Student: The target is a MarR family DNA-binding transcriptional regulator from Novosphingobium mathurense, and the site lies on its helices.

Its sequence is: MSMIDDGERLPAAMDPVETEFEIHSWPFYHLARLTAIYQQRMDASLKPLGVDVPRWRVLALLQKHDKCTITQLSMEAVTKVSTMAKIIQRMTAEGLITTQPSAEDARSTEVMLSERGSQLLEIVQEKVSRIGRQAFHDVADQEIDDLNRLCERMYSNLAP

The starting minibinder, 64 residues long, is: PSELELLIADVLEKGRAVVRGDPSVTEEDRREFEAAFDRLVDFAKTATPEEKRQIRAALRELAQ

A model of the two together, with the target as the first chain:
């Protein structure tokens, strides 16, 4: 149960202004280190395939949703629309995805996996799965669920 | 061997070191793998469901 609901005070060990503050009690210290090593492992694993994390994320979203607009992709990936548009332009040039005007709104661009993108994703997802199996070793399903819920809650607390 | 079997064999032969990130892999090795991969992609555009299952299985094997 959270001790931070009311009064907006942090426990002394978790409050950077206190002499009792311990950096290892600060969840963002651990999250930053986890994210860095995860990013490092992903980059090393995907580099031989000419893929990076942004490209993988787009491919994975399109596998899940069949087709998406650029706006939908930017929302799901928490990325600016202008940045996503550039990623999509590059991936289209690489033959990984295709685009077409939306049937519902011709001003919107729909993005879909190409056959090449779909096949490349088969290789990529197996490598990503291996990283996941390593990361989740001796981590219970309930612990993963709790982590996801806490991250979503903290994200919501901080988002504009 | 069928056309698909030859294409798969080519991708597996050229792709193992590339996909696994072997330090000895050259740019020529990558280009050869990509050419083999693209030939398999082209085949898949008109492949039967059974042939697509064979392709998917081969690609998973390659990634292991």
């Amino acid at each position: 149960m959270s001790m931070i609901d009311d009064g907006e005070r942090l426990p002394a060990a978790m409050d950077p202004v206190e002499t009792e503050f311990e950096i290892h009690s600060w969840p963002f210290y651990h999250l930053a280190r986890l994210t860095a090593i995860y990013q490092q492992r992903m980059d090393a694993s995907l580099k031989p395939l000419g893929v990076d994390v942004p490209r993988w994320r787009v491919l994975a979203l399109l596998q899940k949703h069949d087709k998406c607009t650029i706006t939908q992709l930017s929302m799901e990936a928490v990325t600016k629309v202008s940045t996503m548009a550039k990623i999509i332009q590059r991936m289209t040039a690489e033959g990984l995805i295709t685009t077409q005007p939306s049937a519902e709104d011709a001003r919107s661009t729909e993005v879909m996996l190409s056959e090449r993108g779909s096949q490349l994703l088969e290789i990529v997802q197996e490598k990503v799965s291996r990283i996941g199996r390593q990361a989740f070793h001796d981590v219970a399903d309930q612990e993963i669920d709790d982590l996801n819920r806490l991250c979503e809650r903290m994200y919501s607390n901080l988002a504009p | 061997p069928s056309e698909l079997e030859l294409l798969i064999a080519d991708v597996l032969e050229k792709g193992r070191a590339v996909v696994r990130g072997d330090p000895s892999v050259t740019e020529e090795d990558r280009r050869e793998f990509e050419a083999a991969f693209d030939r398999l992609v082209d085949f898949a555009k008109t492949a039967t469901p059974e042939e697509k299952r064979q392709i998917r299985a081969a690609l998973r094997e390659l990634a292991q």

How are substitutions judged?

Tutor: Each trial alters the binder and is compared with the working design, the best so far. Structures and outcomes alike come from computed models, not measurements.

Student: What does Arg30Glu/Arg60His do?

Tutor: Arg30, in binder helix 2, grazes the target's Pro48, and Arg60, in helix 3, forms a salt bridge with the target's Glu122. Computed binding goes down sharply, and the variant has no reliable placement. Losing positive charge may matter, but the two substitutions cannot be separated.

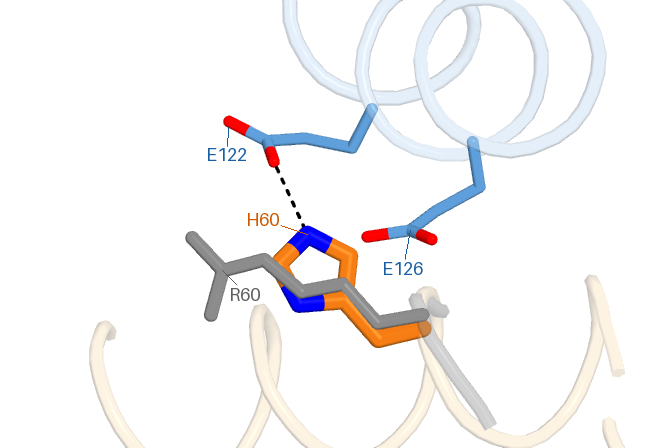
Arg60His near target Glu122 and Glu126, with the old side chain gray, the new one orange and target residues blue. Only one of the repeated predictions is pictured each time, with dashes for its possible hydrogen bonds; some don't hold up in repeat predictions, and the text doesn't count them.

Student: And Gln64Trp?

Tutor: Gln64, at the binder's tail, rests against target Glu126. The variant is predicted to bind far worse. Its position is uncertain, so contacts offer no explanation, though a bulky indole may suit this charged edge poorly.

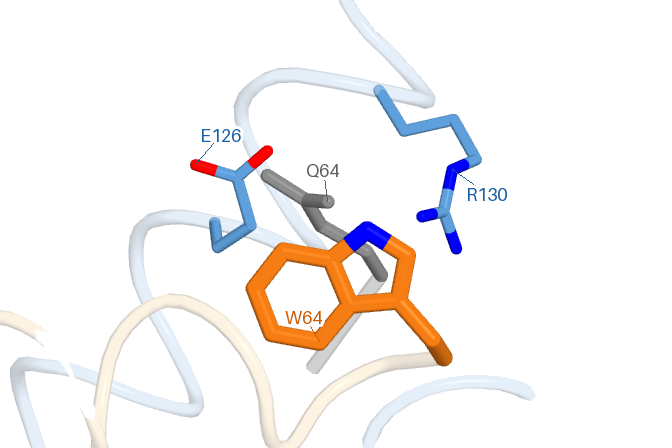
Gln64Trp, overlaid on the earlier pose, beside target Glu126 and Arg130.

Student: What about Phe37Asn/Ala63Lys?

Tutor: Phe37, in helix 2, lies against target Arg116, Gln119 and Leu120. Ala63, in helix 3, touches target Ile123 and Glu126 and makes a backbone hydrogen bond to Arg130. Computed binding falls steeply, leaving no convincing complex. Asparagine gives up a broad nonpolar surface, and lysine may crowd a close contact; either could be responsible.

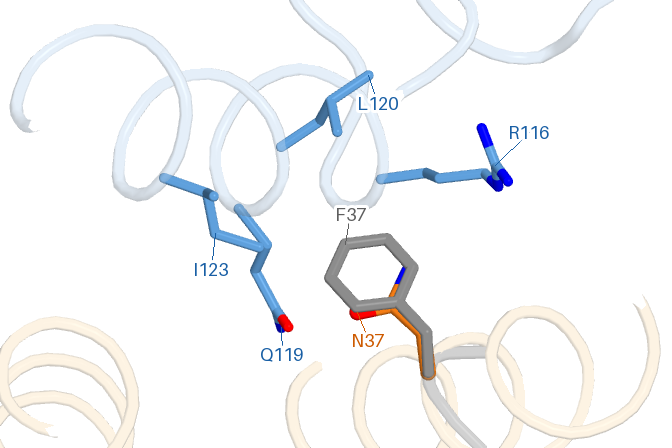
Phe37Asn, overlaid on the earlier pose, among target Arg116, Gln119, Leu120 and Ile123.

Student: How does Phe37Trp fare on its own?

Tutor: It replaces the same ring against target Arg116, Gln119 and Leu120. Predicted binding is much worse, with no dependable pose. Being aromatic is apparently insufficient, and tryptophan may be too large for the space.

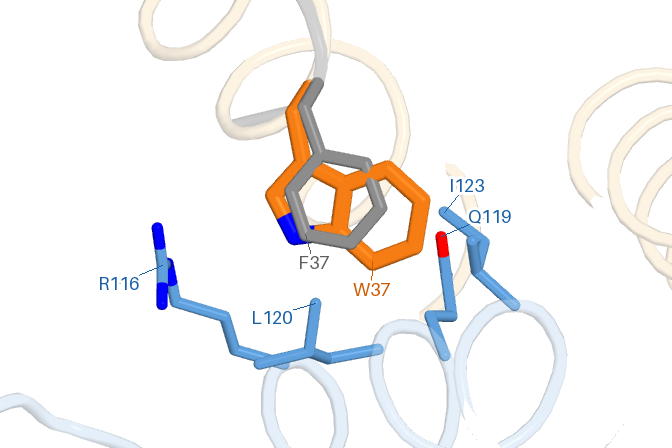
Phe37Trp, overlaid on the earlier pose, among target Arg116, Gln119, Leu120 and Ile123.

Student: What happens with Val41Glu/Leu59Met?

Tutor: Val41, in helix 2, contacts target Glu115, Arg116 and Gln119; Leu59, in helix 3, contacts Gln119, Glu122 and Ile123. Computed binding drops a long way, and the arrangement is unresolved. Glutamate may be repelled by target Glu115, although methionine could also contribute.

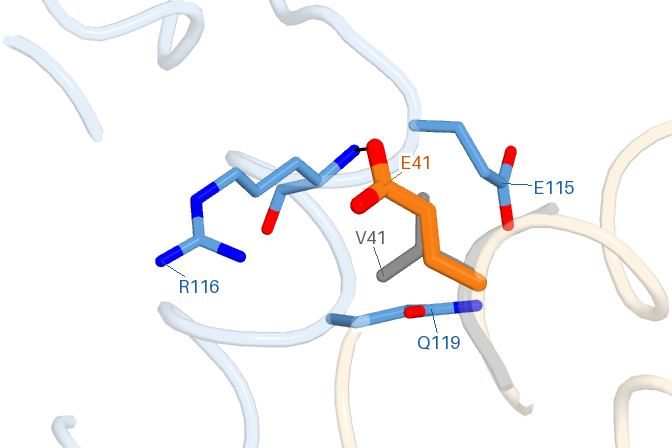
Val41Glu beside target Glu115, Arg116 and Gln119.

Student: And Leu59Asn?

Tutor: Here only the leucine against target Gln119, Glu122 and Ile123 changes. Computed binding goes up, and this becomes the working design. Asn59 hydrogen bonds to Gln119 and Glu122 while still touching Ile123, so an amide seems to suit these mostly polar neighbours better than a hydrocarbon.

Elsewhere, binder Phe37 gains contact with target Ile123 as binder Val19 loses it. The binder also gives up Arg60's salt bridge to Glu122 and Gln64's packing against Glu126.

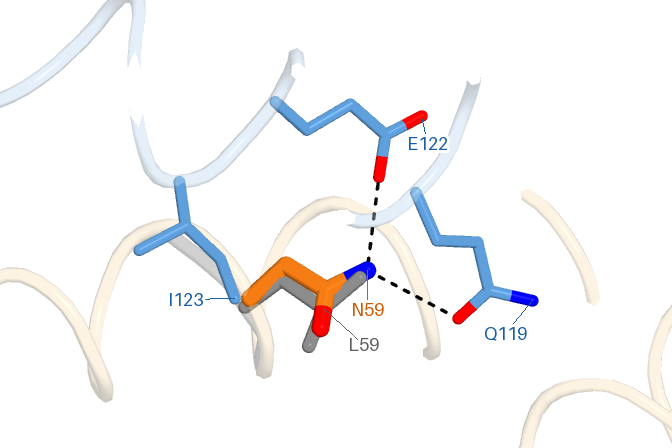
Leu59Asn beside target Gln119, Glu122 and Ile123.

Student: What comes of Val18Ala/Phe37Leu?

Tutor: Val18, in helix 1, brushes target Pro48, while Phe37 now meets target Arg116, Gln119, Leu120 and Ile123. This pair is predicted to bind far worse and cannot be placed with confidence. Leucine may fail to reproduce the ring's flat surface, but Val18Ala could share the blame.

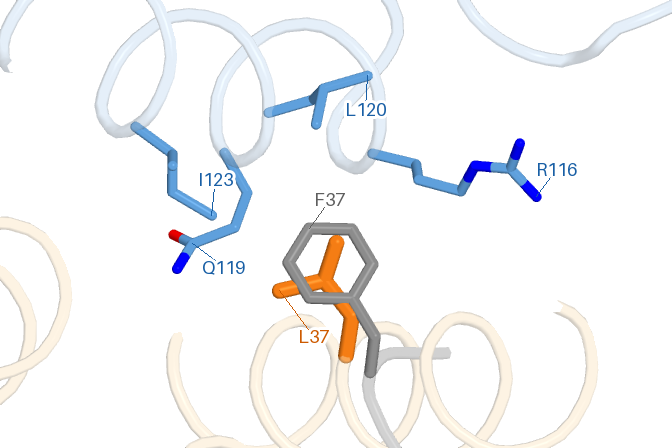
Phe37Leu among target Arg116, Gln119, Leu120 and Ile123.

Student: How about Leu40Asp/Ala44Val?

Tutor: Both sit in helix 2, where Leu40 just reaches target Gln119 and Ala44 lies against target Glu115. Computed binding goes down heavily, and no trustworthy pose emerges. Aspartate adds negative charge near an acidic stretch, while branched valine takes more room and favors helices less than alanine. Either might hurt.

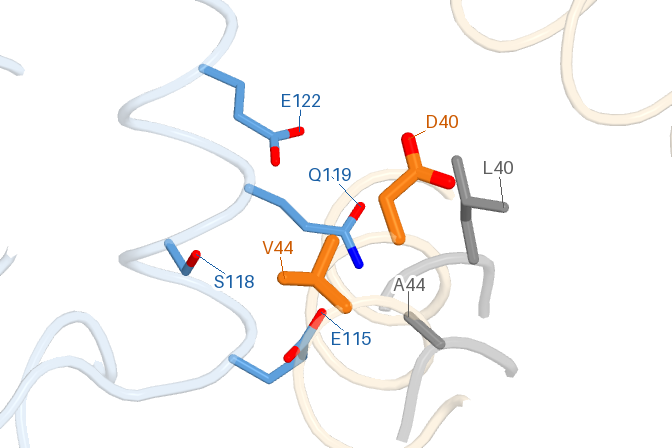
Leu40Asp/Ala44Val, overlaid on the earlier pose, near target Glu115, Ser118, Gln119 and Glu122.

Student: What does Arg60Tyr do?

Tutor: Arg60 now only skims target Glu126. Computed binding is essentially unchanged, so the working design keeps arginine. Tyr60 settles against Glu126, but binder Arg30 loses a hydrogen bond to the target's Pro48 backbone, and Phe37 loses contact with target Arg116. The gain and losses may cancel.

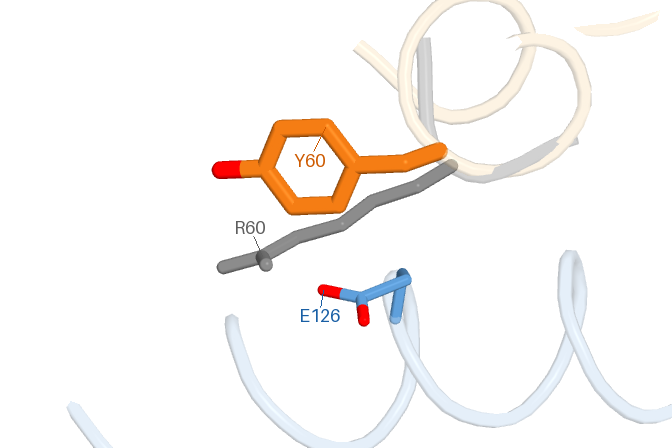
Arg60Tyr beside target Glu126.

Student: And Lys52Arg/Arg53Ala?

Tutor: Neither of these helix 3 residues has a consistent target contact. The variant is predicted to bind better, and both substitutions are carried forward. Arg52 forms salt bridges with target Glu115 and Glu122 and a hydrogen bond to Ser118, while Ala53 has no regular partner. Arginine's broad guanidinium group can engage several oxygens at once, a plausible reason for the gain, though this trial does not isolate it.

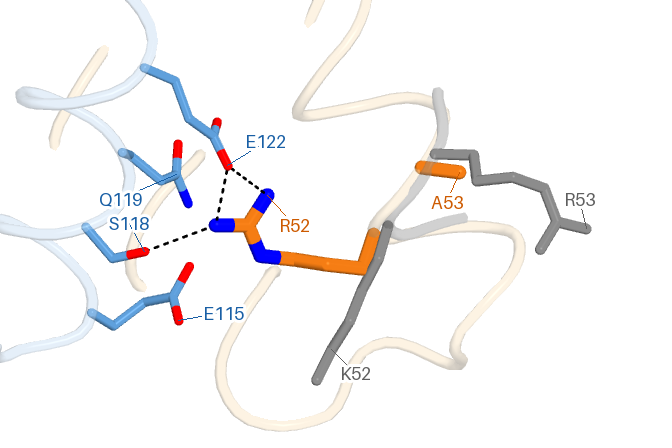
Lys52Arg/Arg53Ala near target Glu115, Ser118, Gln119 and Glu122.

Student: What about Arg30Trp/Arg60Lys?

Tutor: Arg30 hydrogen bonds to the target's Pro48 backbone, and Arg60 lightly touches target Glu122 and Glu126. Computed binding drops markedly. Trp30 instead lies against target Leu49, and Lys60 against Glu126. Binder Glu34 gains a salt bridge to target Arg116, but Phe37 loses that residue, and binder Ile55 loses target Gln119. The missing hydrogen bond and packing may outweigh the additions.

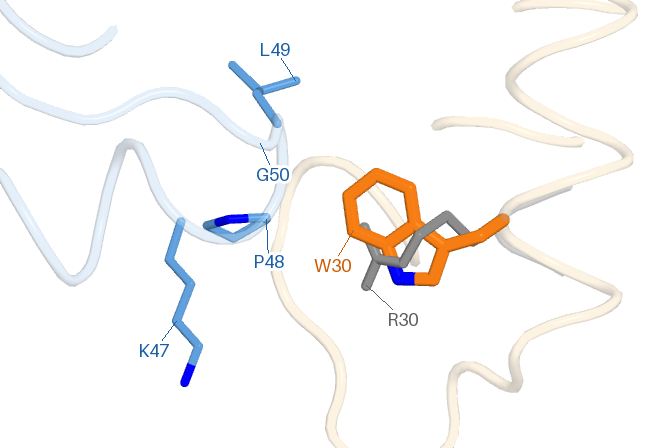
Arg30Trp near target Lys47, Pro48, Leu49 and Gly50.

Student: How does Val18Glu/Ile55Asn turn out?

Tutor: Val18 is at the fringe of target Pro48, and Ile55, in helix 3, rests on target Gln119. Binding is predicted to be much worse, with no clear docking position. Both substitutions make nonpolar residues polar, which might disturb the interface or the binder's own helix packing.

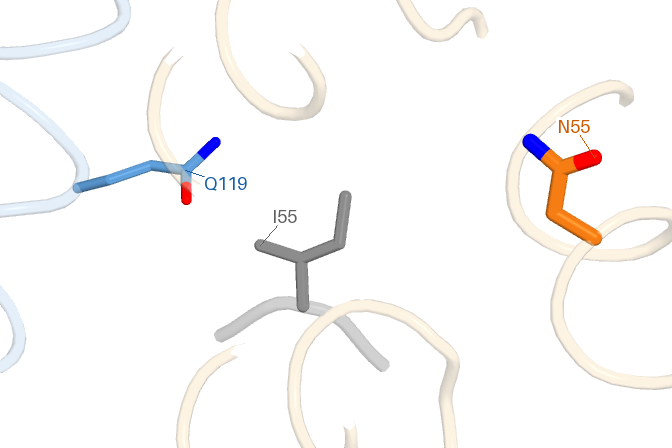
Ile55Asn, overlaid on the earlier pose, beside target Gln119.

Student: And Val41Leu/Arg52Ser?

Tutor: Val41 sits against target Glu115, Arg116 and Gln119, and Arg52 links target Glu115, Ser118 and Glu122. Computed binding plunges, and the model settles on no reliable complex. Serine is uncharged and probably too short to make those links, while leucine may overfill valine's space.

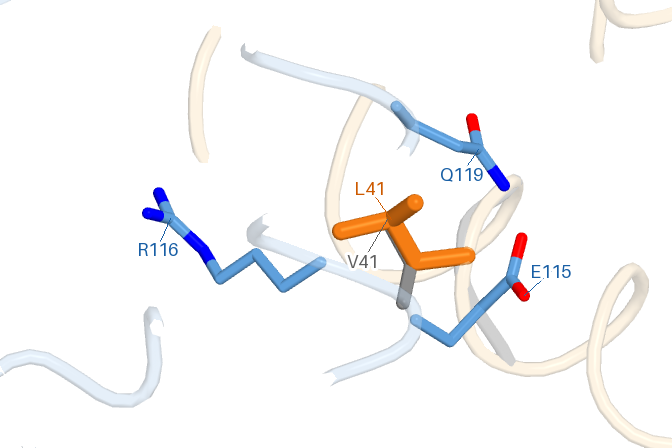
Val41Leu, overlaid on the earlier pose, beside target Glu115, Arg116 and Gln119.

Student: What happens with Val19Thr/Arg52Ala?

Tutor: Val19, in helix 1, touches target Leu49 and makes a backbone hydrogen bond to Lys127; Arg52 has the partners just described. The variant is predicted to bind far worse. Thr19 retains valine's contacts, but Ala52 has no lasting ones, and Ile55 loses target Gln119. That points toward the loss of arginine, without clearing threonine.

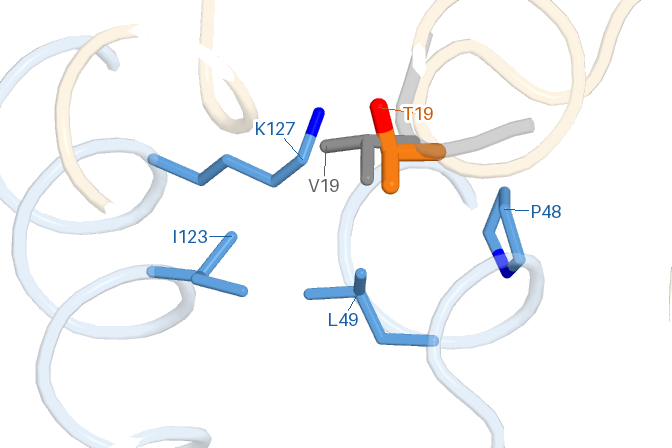
Val19Thr near target Pro48, Leu49, Ile123 and Lys127.

Student: How about Leu40Ser/Arg56Lys?

Tutor: Leu40 scarcely reaches target Gln119, and Arg56, in helix 3, leans on target Glu122. Computed binding goes up, and both join the working design. Ser40 hydrogen bonds to Gln119 through its side chain and backbone, while Lys56 keeps the Glu122 contact. Val19 regains target Ile123, and Arg60 forms a salt bridge with target Glu126, though binder Val41 and Lys45 lose Gln119 and Glu115, respectively. A small hydroxyl side chain may suit the target's amide, but the credit belongs to the pair.

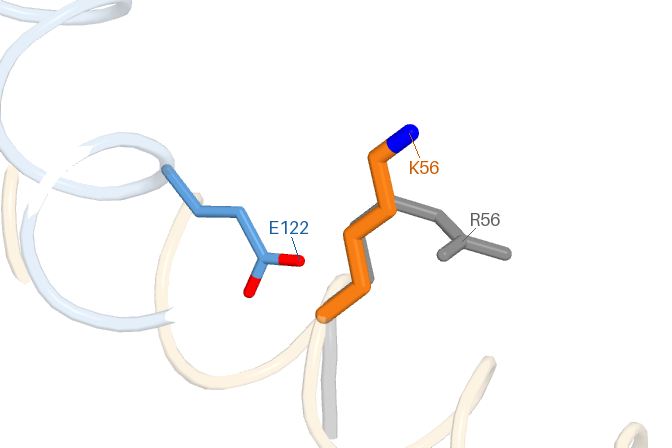
Arg56Lys beside target Glu122.

Student: And Arg52Leu/Gln64Pro?

Tutor: Arg52 still engages target Glu115, Ser118 and Glu122, and Gln64 grazes target Arg130. Computed binding goes down greatly. The binder adopts a different pose, with Leu52 lacking a stable partner and Pro64 faintly touching target Gln72. Leucine cannot form salt bridges, which may release an anchor, although proline could also alter the tail.

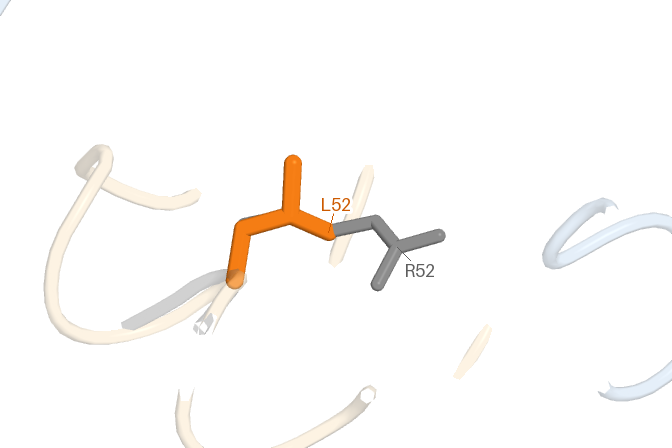
Arg52Leu, with the old binder overlaid on the new pose and no target residue near enough to draw.

Student: Which design is best overall?

Tutor: The one carrying Leu40Ser/Lys52Arg/Arg53Ala/Arg56Lys/Leu59Asn. It is predicted to bind far better than the start, with a confidently modelled interface.

Its sequence is: PSELELLIADVLEKGRAVVRGDPSVTEEDRREFEAAFDRSVDFAKTATPEERAQIKAANRELAQ

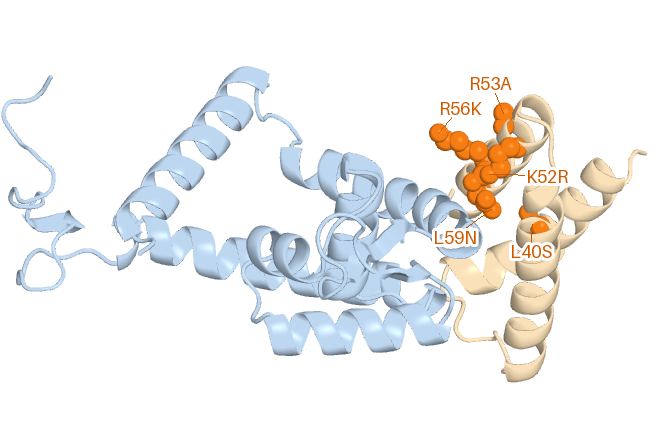
The final complex, with the target pale blue, the binder pale orange and side chains that differ from the start as orange spheres.

Student: So what does this target want from a binder?

Tutor: The predictions favor closely fitted nonpolar packing alongside well-placed polar groups. Binder Phe37 covers target Arg116, Gln119, Leu120 and Ile123, supported by compact side chains: Val19 against target Leu49 and Ile123, Val41 and Ala44 against Glu115, and Ala63 against Ile123 and Glu126. Binder Ile55 adds packing against Gln119.

For the target's polar residues, they favor asparagine at binder position 59, bonding to Gln119 and Glu122, and arginine at 52, spanning Glu115, Ser118 and Glu122. Binder Ser40 also bonds to Gln119, Asp38 pairs with target Arg116, and Arg30 reaches the target's Pro48 backbone. Only Asn59 shows its benefit in isolation, and position 60 tolerates tyrosine.

The predictions argue against replacing Phe37, even with tryptophan, or putting tryptophan at 64. With less certainty, since those substitutions come in pairs, they also discourage removing Arg52 or placing acidic residues at binder positions 40 and 41, near the target's glutamates.